Interviewer: The target is a four helix bundle protein from unclassified Planctomycetota.

Target sequence: MSGTSYRDLEVWQSSMDLAVECYNLTKEIPQGENDALAGQLQRTAASIPATIAKGQAMQNPKEFFNHLSIANGSVAELETYLQIAERLDYIDSDHIKQLKQKAETIAASISRLQKPFADKIQQ

Starting nanobody, numbered sequentially along the chain: EVQLVESGGGLVQAGGSLRLSCVASGITSSFYYAAWYRQPPGNERDWVATILGGSTYYADSVKGRFTVSRDNAKNTLYLQMNSLEPEDTATYYCWDADKNIWGQGTLVTVSS

Predicted structure:
């Protein structure tokens, strides 16, 4: 048994919460006019915890580092879509501000988790 | 609120062994992703060992001599240090990477 569960990582738990909040947020986007934006928000938000989980499940430090980099890229992509929704006035600015702040915290946590793998952990 | 407290440091002769402990207080830490670092006198903090889930990883300088482990029932992270060398002299820190919490350190001195 691997004994490694990505479910124990706080960054996975927080990114799961962010993804659910983003799904709920897309209910505020006008139906039929911007289904692509809502879909992009949902897919990108879900990809963050999914990528973290995939990287950890591979049980390889280099793969975990690489997947954390990909997840961090998805955080930046998500922040971009949130800002687009805000500039289009589809979603309340205070609600967007809260989600962007959570995304920034997740990005910082991802970068912190990469620290032992960057130059010092050898497989 | 959450604190990590290292213990078990001290003076030991070369070739000896020491076990460091790191206990989380305030809240429970799983030590799912945790590490030991050390800071030799007058030098930067260096990575020693990492535990991530069920896997462990070691710096080349300590591989085969040091073992990181945890006991979730006691909320404790361990570093077993064997075959100690004077170059292992340092203040040792535990780090809970997931919660980003550092301990205050425990000094290990290895005499010739």
């Amino acid at each position: 048994m691997s004994g490694t569960s990505y479910r124990d990582l706080e960054v996975w738990q927080s990114s799961m919460d962010l993804a659910v909040e983003c799904y709920n947020l897309t209910k505020e986007i006008p139906q039929g006019e911007n289904d692509a934006l809502a879909g992009q928000l949902q897919r990108t938000a879900a990809s963050i915890p999914a990528t973290i989980a995939k990287g950890q499940a591979m049980q390889n430090p280099k793969e975990f580092f690489n997947h954390l980099s990909i997840a961090n890229g998805s955080v930046a992509e998500l922040e971009t879509y949130l800002q687009i929704a805000e500039r289009l006035d589809y979603i309340d600015s205070d609600h967007i501000k809260q989600l962007k702040q959570k995304a920034e915290t997740i990005a910082a946590s991802i970068s912190r988790l990469q620290k032992p793998f960057a130059d010092k952990i050898q497989q | 609120e959450v604190q990590l407290v290292e213990s078990g440091g001290g003076l030991v002769q070369a070739g000896g062994s020491l076990r460091l402990s790191c206990v989380a207080s305030g809240i429970t830490s799983s030590f799912y992703y945790a590490a030991w670092y050390r800071q030799p006198p007058g030098n930067e903090r260096d990575w020693v060992a990492t535990i991530l889930g069920g896997s462990t990883y070691y710096a080349d300088s300590v591989k085969g001599r040091f073992t990181v482990s945890r006991d979730n029932a006691k909320n404790t992270l361990y570093l077993q240090m064997n075959s100690l060398e004077p170059e292992d002299t340092a203040t040792y820190y535990c780090w809970d990477a997931d919660k980003n919490i550092w301990g205050q350190g425990t000094l290990v001195t290895v005499s010739s």

Designer: All structures and binding effects here are computed predictions, not measurements.

Interviewer: The first mutant changes the binder's alanine 97 to valine in CDR3, where the backbone hydrogen-bonds to target Arg112. Tighter or looser binding?

Designer: Much tighter, by prediction, and it becomes the current lead. Val97 keeps that bond and adds packing against target Arg112 and Pro116, so its branched side chain probably fills space that alanine leaves empty. Binder Tyr37, Trp47 and Tyr57 also gain contacts.

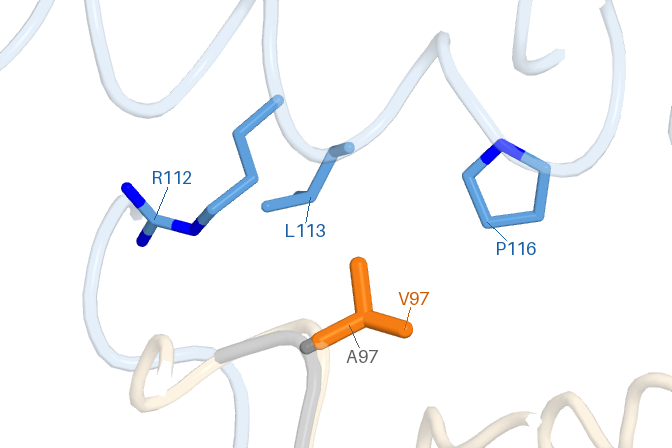
Alanine 97 to valine, with the old side chain gray, the new one orange, and target Arg112, Leu113 and Pro116 blue. These views use one predicted model apiece and draw its polar contacts as dashes; some don't hold up in repeat predictions, and the text doesn't count them.

Interviewer: Next come tyrosine 32 to phenylalanine in CDR1 and tyrosine 58 to histidine in CDR2. Tyr32 lies against the target's N-terminal stretch and hydrogen-bonds to its Gln56, while Tyr58 grazes its Gln123. Is this mutant going to bind worse?

Designer: No, about equally in the predictions, so the lead stays. Phe32 loses the hydrogen bond but keeps the packing and adds target Asp8, while His58 remains peripheral. The hydroxyl at 32 seems dispensable.

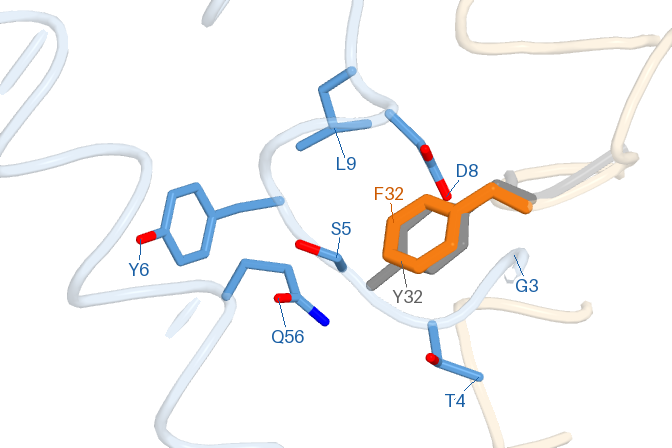
Tyrosine 32 to phenylalanine, near target Thr4, Ser5, Asp8, Leu9 and Gln56.

Interviewer: In CDR3, Asn100 rests against target Arg112. Any binding penalty from changing asparagine 100 to aspartate?

Designer: None predicted, and no bonus either, so it isn't kept. Asp100 rests on the same arginine, without a salt bridge despite the opposite charges.

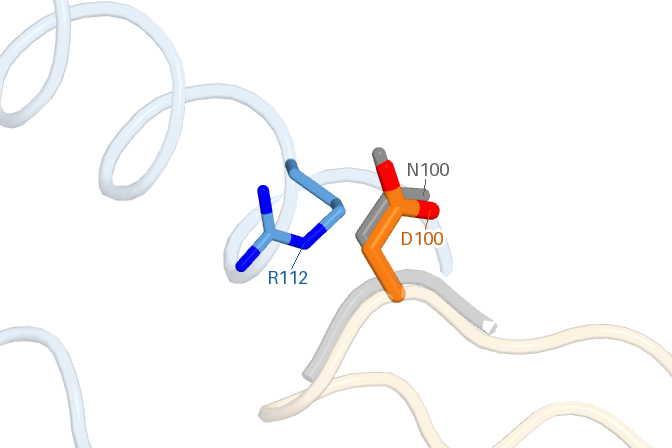
Asparagine 100 to aspartate, beside target Arg112.

Interviewer: Trp95, also in CDR3, covers target Arg112, Lys115 and Pro116. Tighter or looser after changing tryptophan 95 to tyrosine?

Designer: Far looser, as modelled. Tyr95 only brushes Arg112, and the binder's framework residues Tyr37 and Trp47 lose target Asp119. The broad indole probably spans this helix surface in a way the smaller ring can't.

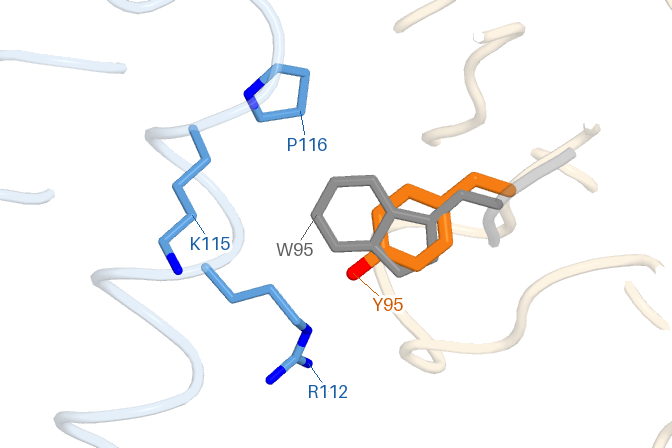
Tryptophan 95 to tyrosine, with target Arg112, Lys115 and Pro116.

Interviewer: Asp98 in CDR3 touches target Leu9 and Glu10, bonding to the latter's backbone near its acidic side chain. Is the mutant changing aspartate 98 to asparagine going to bind worse?

Designer: No, it's predicted to bind better, and becomes the current lead. Asn98 keeps the packing and hydrogen bonds and adds a bond to target Asp8's backbone. The neutral amide likely relieves repulsion from Glu10 while supplying a donor.

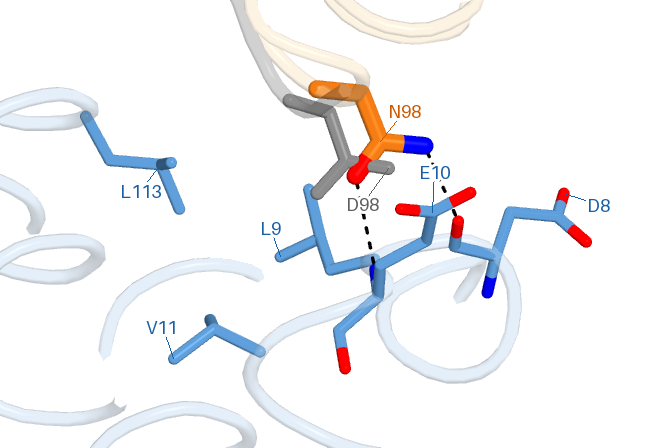
Aspartate 98 to asparagine, near target Asp8, Leu9 and Glu10.

Interviewer: Binder Tyr32 hydrogen-bonds to target Ser5 and Gln56, and Tyr57 in CDR2 lies against target Pro61, Phe117 and Lys120. Any penalty from tyrosine 32 to phenylalanine plus tyrosine 57 to arginine?

Designer: Yes, a predicted penalty. Phe32 gives up those bonds, Arg57 loses Lys120, and the framework loses target Asp119. Arginine may sit poorly near a positive lysine, especially as Phe32 is tolerated in the earlier pairing, but neither replacement is isolated.

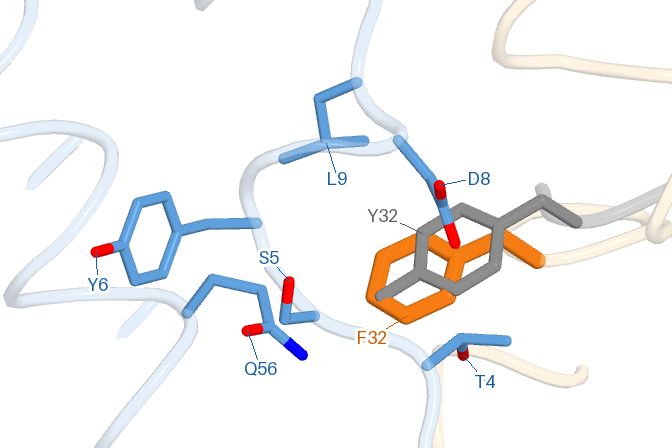
Tyrosine 32 to phenylalanine, with target Thr4, Ser5, Leu9 and Gln56.

Interviewer: Now alanine 59 to leucine in CDR2 accompanies asparagine 100 to aspartate. Ala59 hardly reaches target Gln123, and Asn100 touches target Arg112. Tighter or looser?

Designer: Neither, really, in the predictions, so the lead stands. Leu59 packs against Gln123 and Asp100 now forms a salt bridge with Arg112, but binder Asp60 loses its hydrogen bond to Gln123. Gains and losses may cancel.

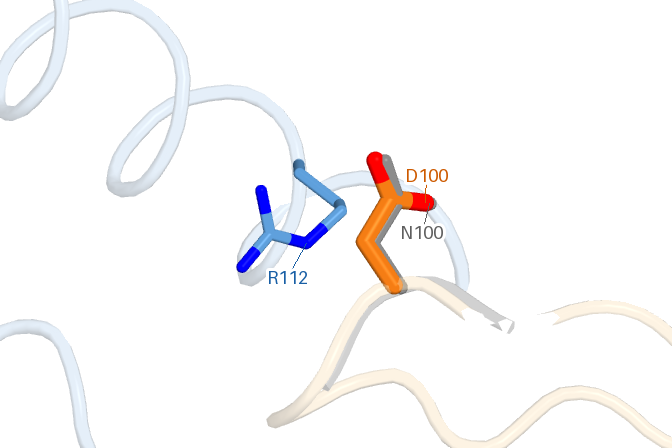
Asparagine 100 to aspartate, next to target Arg112.

Interviewer: Take tyrosine 32 to proline with serine 55 to methionine. Besides its hydrogen bonds, Tyr32 touches target Ser5, Asp8 and Leu9, while Ser55 in CDR2 has no consistent partner. Is this mutant going to bind worse?

Designer: No, better, by prediction, and both replacements enter the current lead. Pro32 retains only Asp8, while Met55 reaches target Gln59, Asn60 and Pro61. Methionine's length may extend the interface and proline may stiffen CDR1, but their contributions can't be separated.

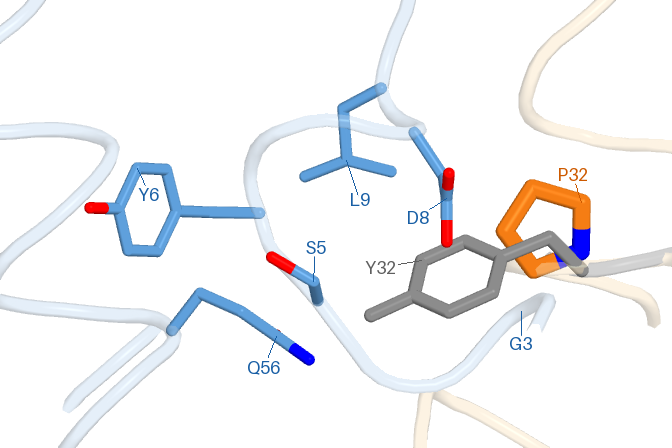
Tyrosine 32 to proline, near target Ser5, Asp8, Leu9 and Gln56.

Interviewer: Ser30 in CDR1 makes no lasting contact, and Asn100 leans on target Arg112. Any penalty from serine 30 to arginine with asparagine 100 to tyrosine?

Designer: Yes, a large predicted penalty. The binder can't be placed reliably on the target, so there are no contacts to explain it or single out either replacement.

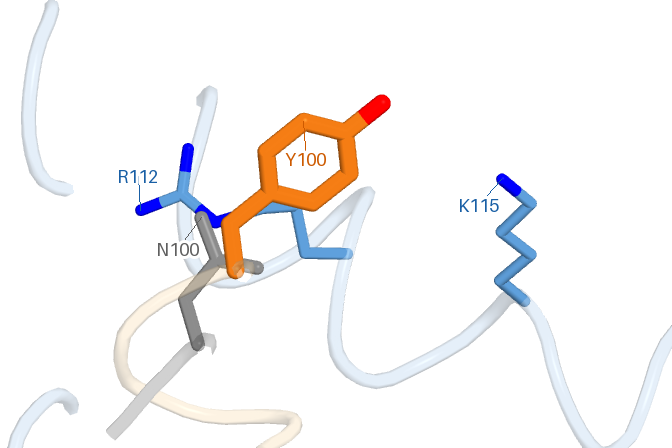
Asparagine 100 to tyrosine, with target Arg112 and Lys115.

Interviewer: Binder Ala59 still skims target Gln123. Tighter or looser after changing alanine 59 to proline?

Designer: Looser, as computed. Pro59 packs against Gln123, and binder Tyr33 and Leu52 gain target Phe117, but Tyr37 loses its packing with target Asp119 and Met55 loses target Pro61. Proline's constrained backbone may shift neighbouring parts of the binder.

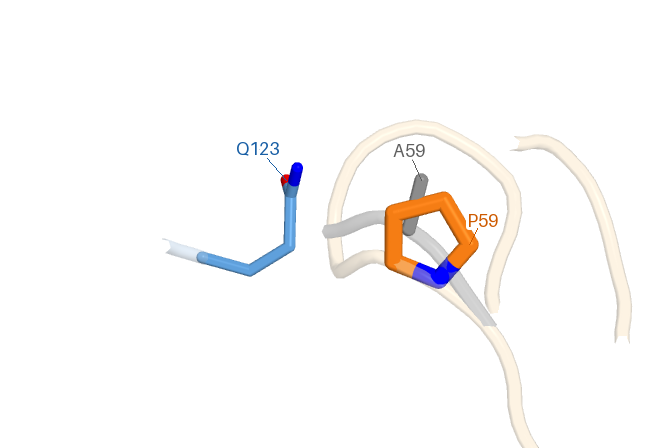
Alanine 59 to proline, beside target Gln123.

Interviewer: In the current lead, Val97 nestles against target Arg112 and Leu113. Is the mutant changing valine 97 to arginine going to bind worse?

Designer: Yes, far worse in the predictions, with no trustworthy bound arrangement. A long, positive side chain probably suits neither the snug space by Leu113 nor the charge of Arg112.

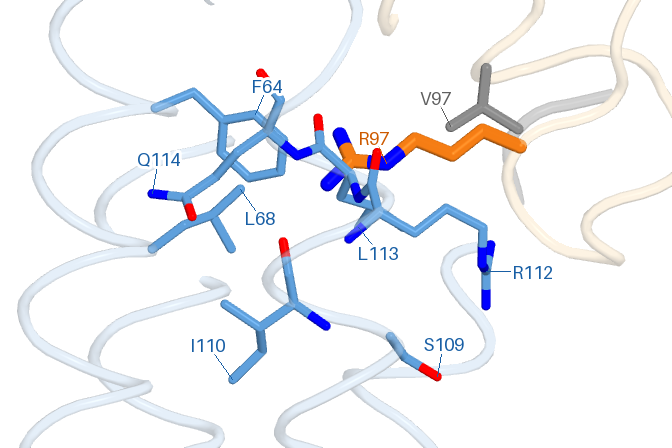
Valine 97 to arginine, laid onto the earlier design's pose, with target Phe64, Leu68, Arg112 and Leu113.

Interviewer: Tyr33 in CDR1 contacts target Phe64, Leu113 and Pro116 and hydrogen-bonds to Leu113's backbone. Binder Asn98 bonds to the backbone of target Asp8 and Glu10. Any penalty from tyrosine 33 to tryptophan with asparagine 98 to valine?

Designer: Yes, a heavy one is predicted, and the binder shifts position. Trp33 loses the Leu113 bond, Val98 loses the Asp8 bond while holding Glu10 backbone to backbone, and binder Tyr37 moves from target Asp119 to Arg112. Extra bulk and lost polar anchors could both contribute.

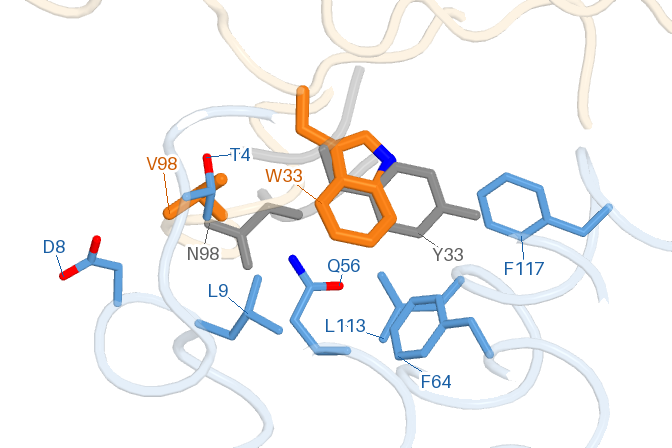
Tyrosine 33 to tryptophan and asparagine 98 to valine, with target Asp8, Leu9, Phe64, Leu113 and Phe117.

Interviewer: Leu52 in CDR2 sits against target Gln56 and Phe64. Tighter or looser after changing leucine 52 to alanine?

Designer: Neither, really, as modelled, and the lead keeps leucine. Ala52 only grazes Gln56, suggesting that leucine's packing contributes little.

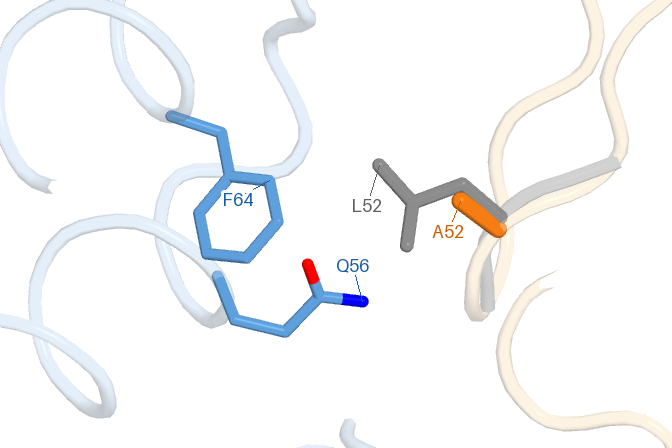
Leucine 52 to alanine, with target Gln56 and Phe64.

Interviewer: Beside that leucine, binder Gly53 lightly touches target Thr4 and Gln56. Is a mutant with leucine 52 to aspartate and glycine 53 to lysine going to bind worse?

Designer: Yes, much worse, by prediction, and no dependable placement emerges. A charge near the hydrophobic target Phe64 could be costly, as could losing glycine's flexibility, but both ideas are conjecture.

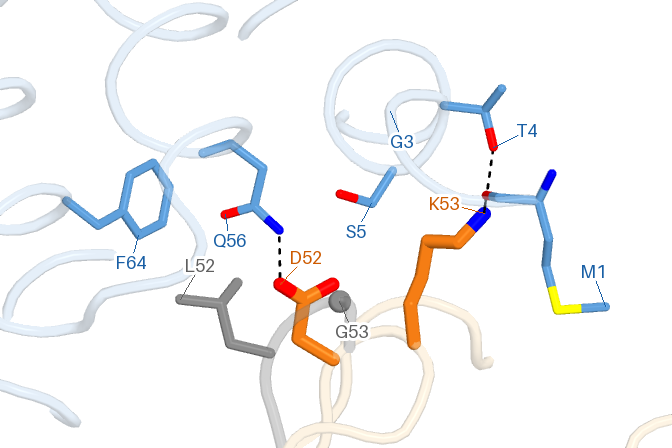
Leucine 52 to aspartate and glycine 53 to lysine, near target Thr4, Gln56 and Phe64.

Interviewer: Any penalty from serine 30 to leucine with leucine 52 to tyrosine? Ser30 has no regular partner, while Leu52 meets target Gln56 and Phe64.

Designer: Yes, a computed penalty. Leu30 finds no partner either, and Tyr52 touches the same residues as leucine. Binder Val97 gains target Pro116, but Pro32 loses target Asp8 and Tyr57 loses target Phe117. The larger ring may nudge its neighbours, though an effect of Leu30 can't be excluded.

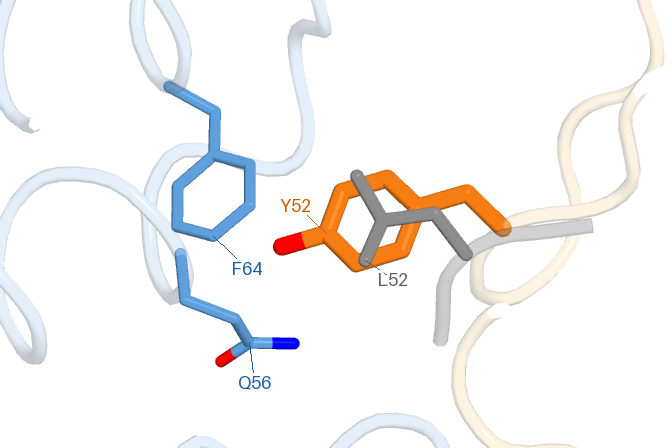
Leucine 52 to tyrosine, with target Gln56 and Phe64.

Interviewer: Binder Met55 lies along target Gln59, Asn60 and Pro61, and Asn100 against target Arg112. Tighter or looser after methionine 55 to lysine with asparagine 100 to tyrosine?

Designer: Far looser in the predictions, with the complex too uncertain to read contacts from. Both mutants carrying Tyr100 fare this way, which casts suspicion on a bulky ring there, but it never appears alone and Lys55 may also hurt.

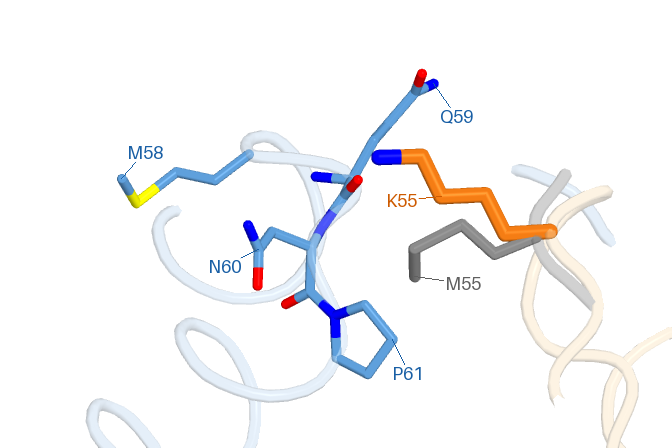
Methionine 55 to lysine, laid onto the earlier design's pose, with target Met58, Gln59, Asn60 and Pro61.

Interviewer: Which design comes out best overall?

Designer: The one carrying alanine 97 to valine, aspartate 98 to asparagine, tyrosine 32 to proline and serine 55 to methionine. It is predicted to bind far better than the start, with a confidently modelled interface.

Its sequence: EVQLVESGGGLVQAGGSLRLSCVASGITSSFPYAAWYRQPPGNERDWVATILGGMTYYADSVKGRFTVSRDNAKNTLYLQMNSLEPEDTATYYCWDVNKNIWGQGTLVTVSS

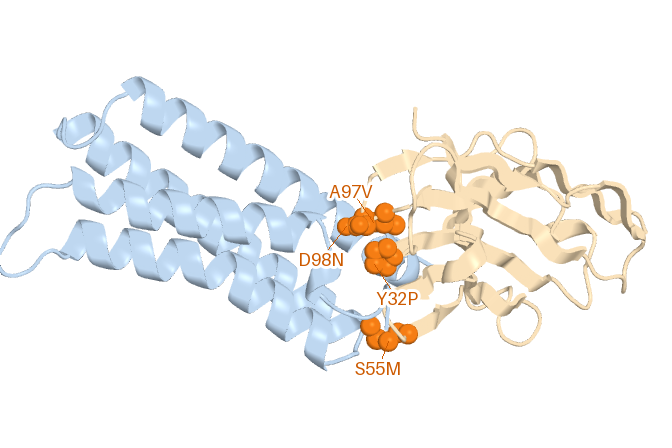
The whole final complex, with the target pale blue, the binder pale orange and the side chains that differ from the start as orange spheres.

Interviewer: What does this target want from a binder?

Designer: The predictions favor close hydrophobic packing on the target helix around Arg112, Leu113 and Pro116, with a broad tryptophan at binder position 95 and a compact valine at 97. Binder Tyr33 adds packing and a bond to that helix's backbone, while framework Tyr37 and Trp47 hold target Asp119. Near target Asp8 and Glu10, they favor a neutral hydrogen-bonding amide at 98, with binder Lys99 supplying a salt bridge. Around target Pro61, they favor keeping the aromatic Tyr57 and adding the long, uncharged Met55, whose benefit is seen only together with Pro32.

They argue against a smaller ring at 95, arginine at 97, an acid at 98 and proline at 59. Position 52 tolerates alanine and position 100 tolerates aspartate. Aspartate or tyrosine at 52, positive charges at 53, 55 or 57, tryptophan at 33 and tyrosine at 100 all look risky, though that evidence comes only from paired replacements.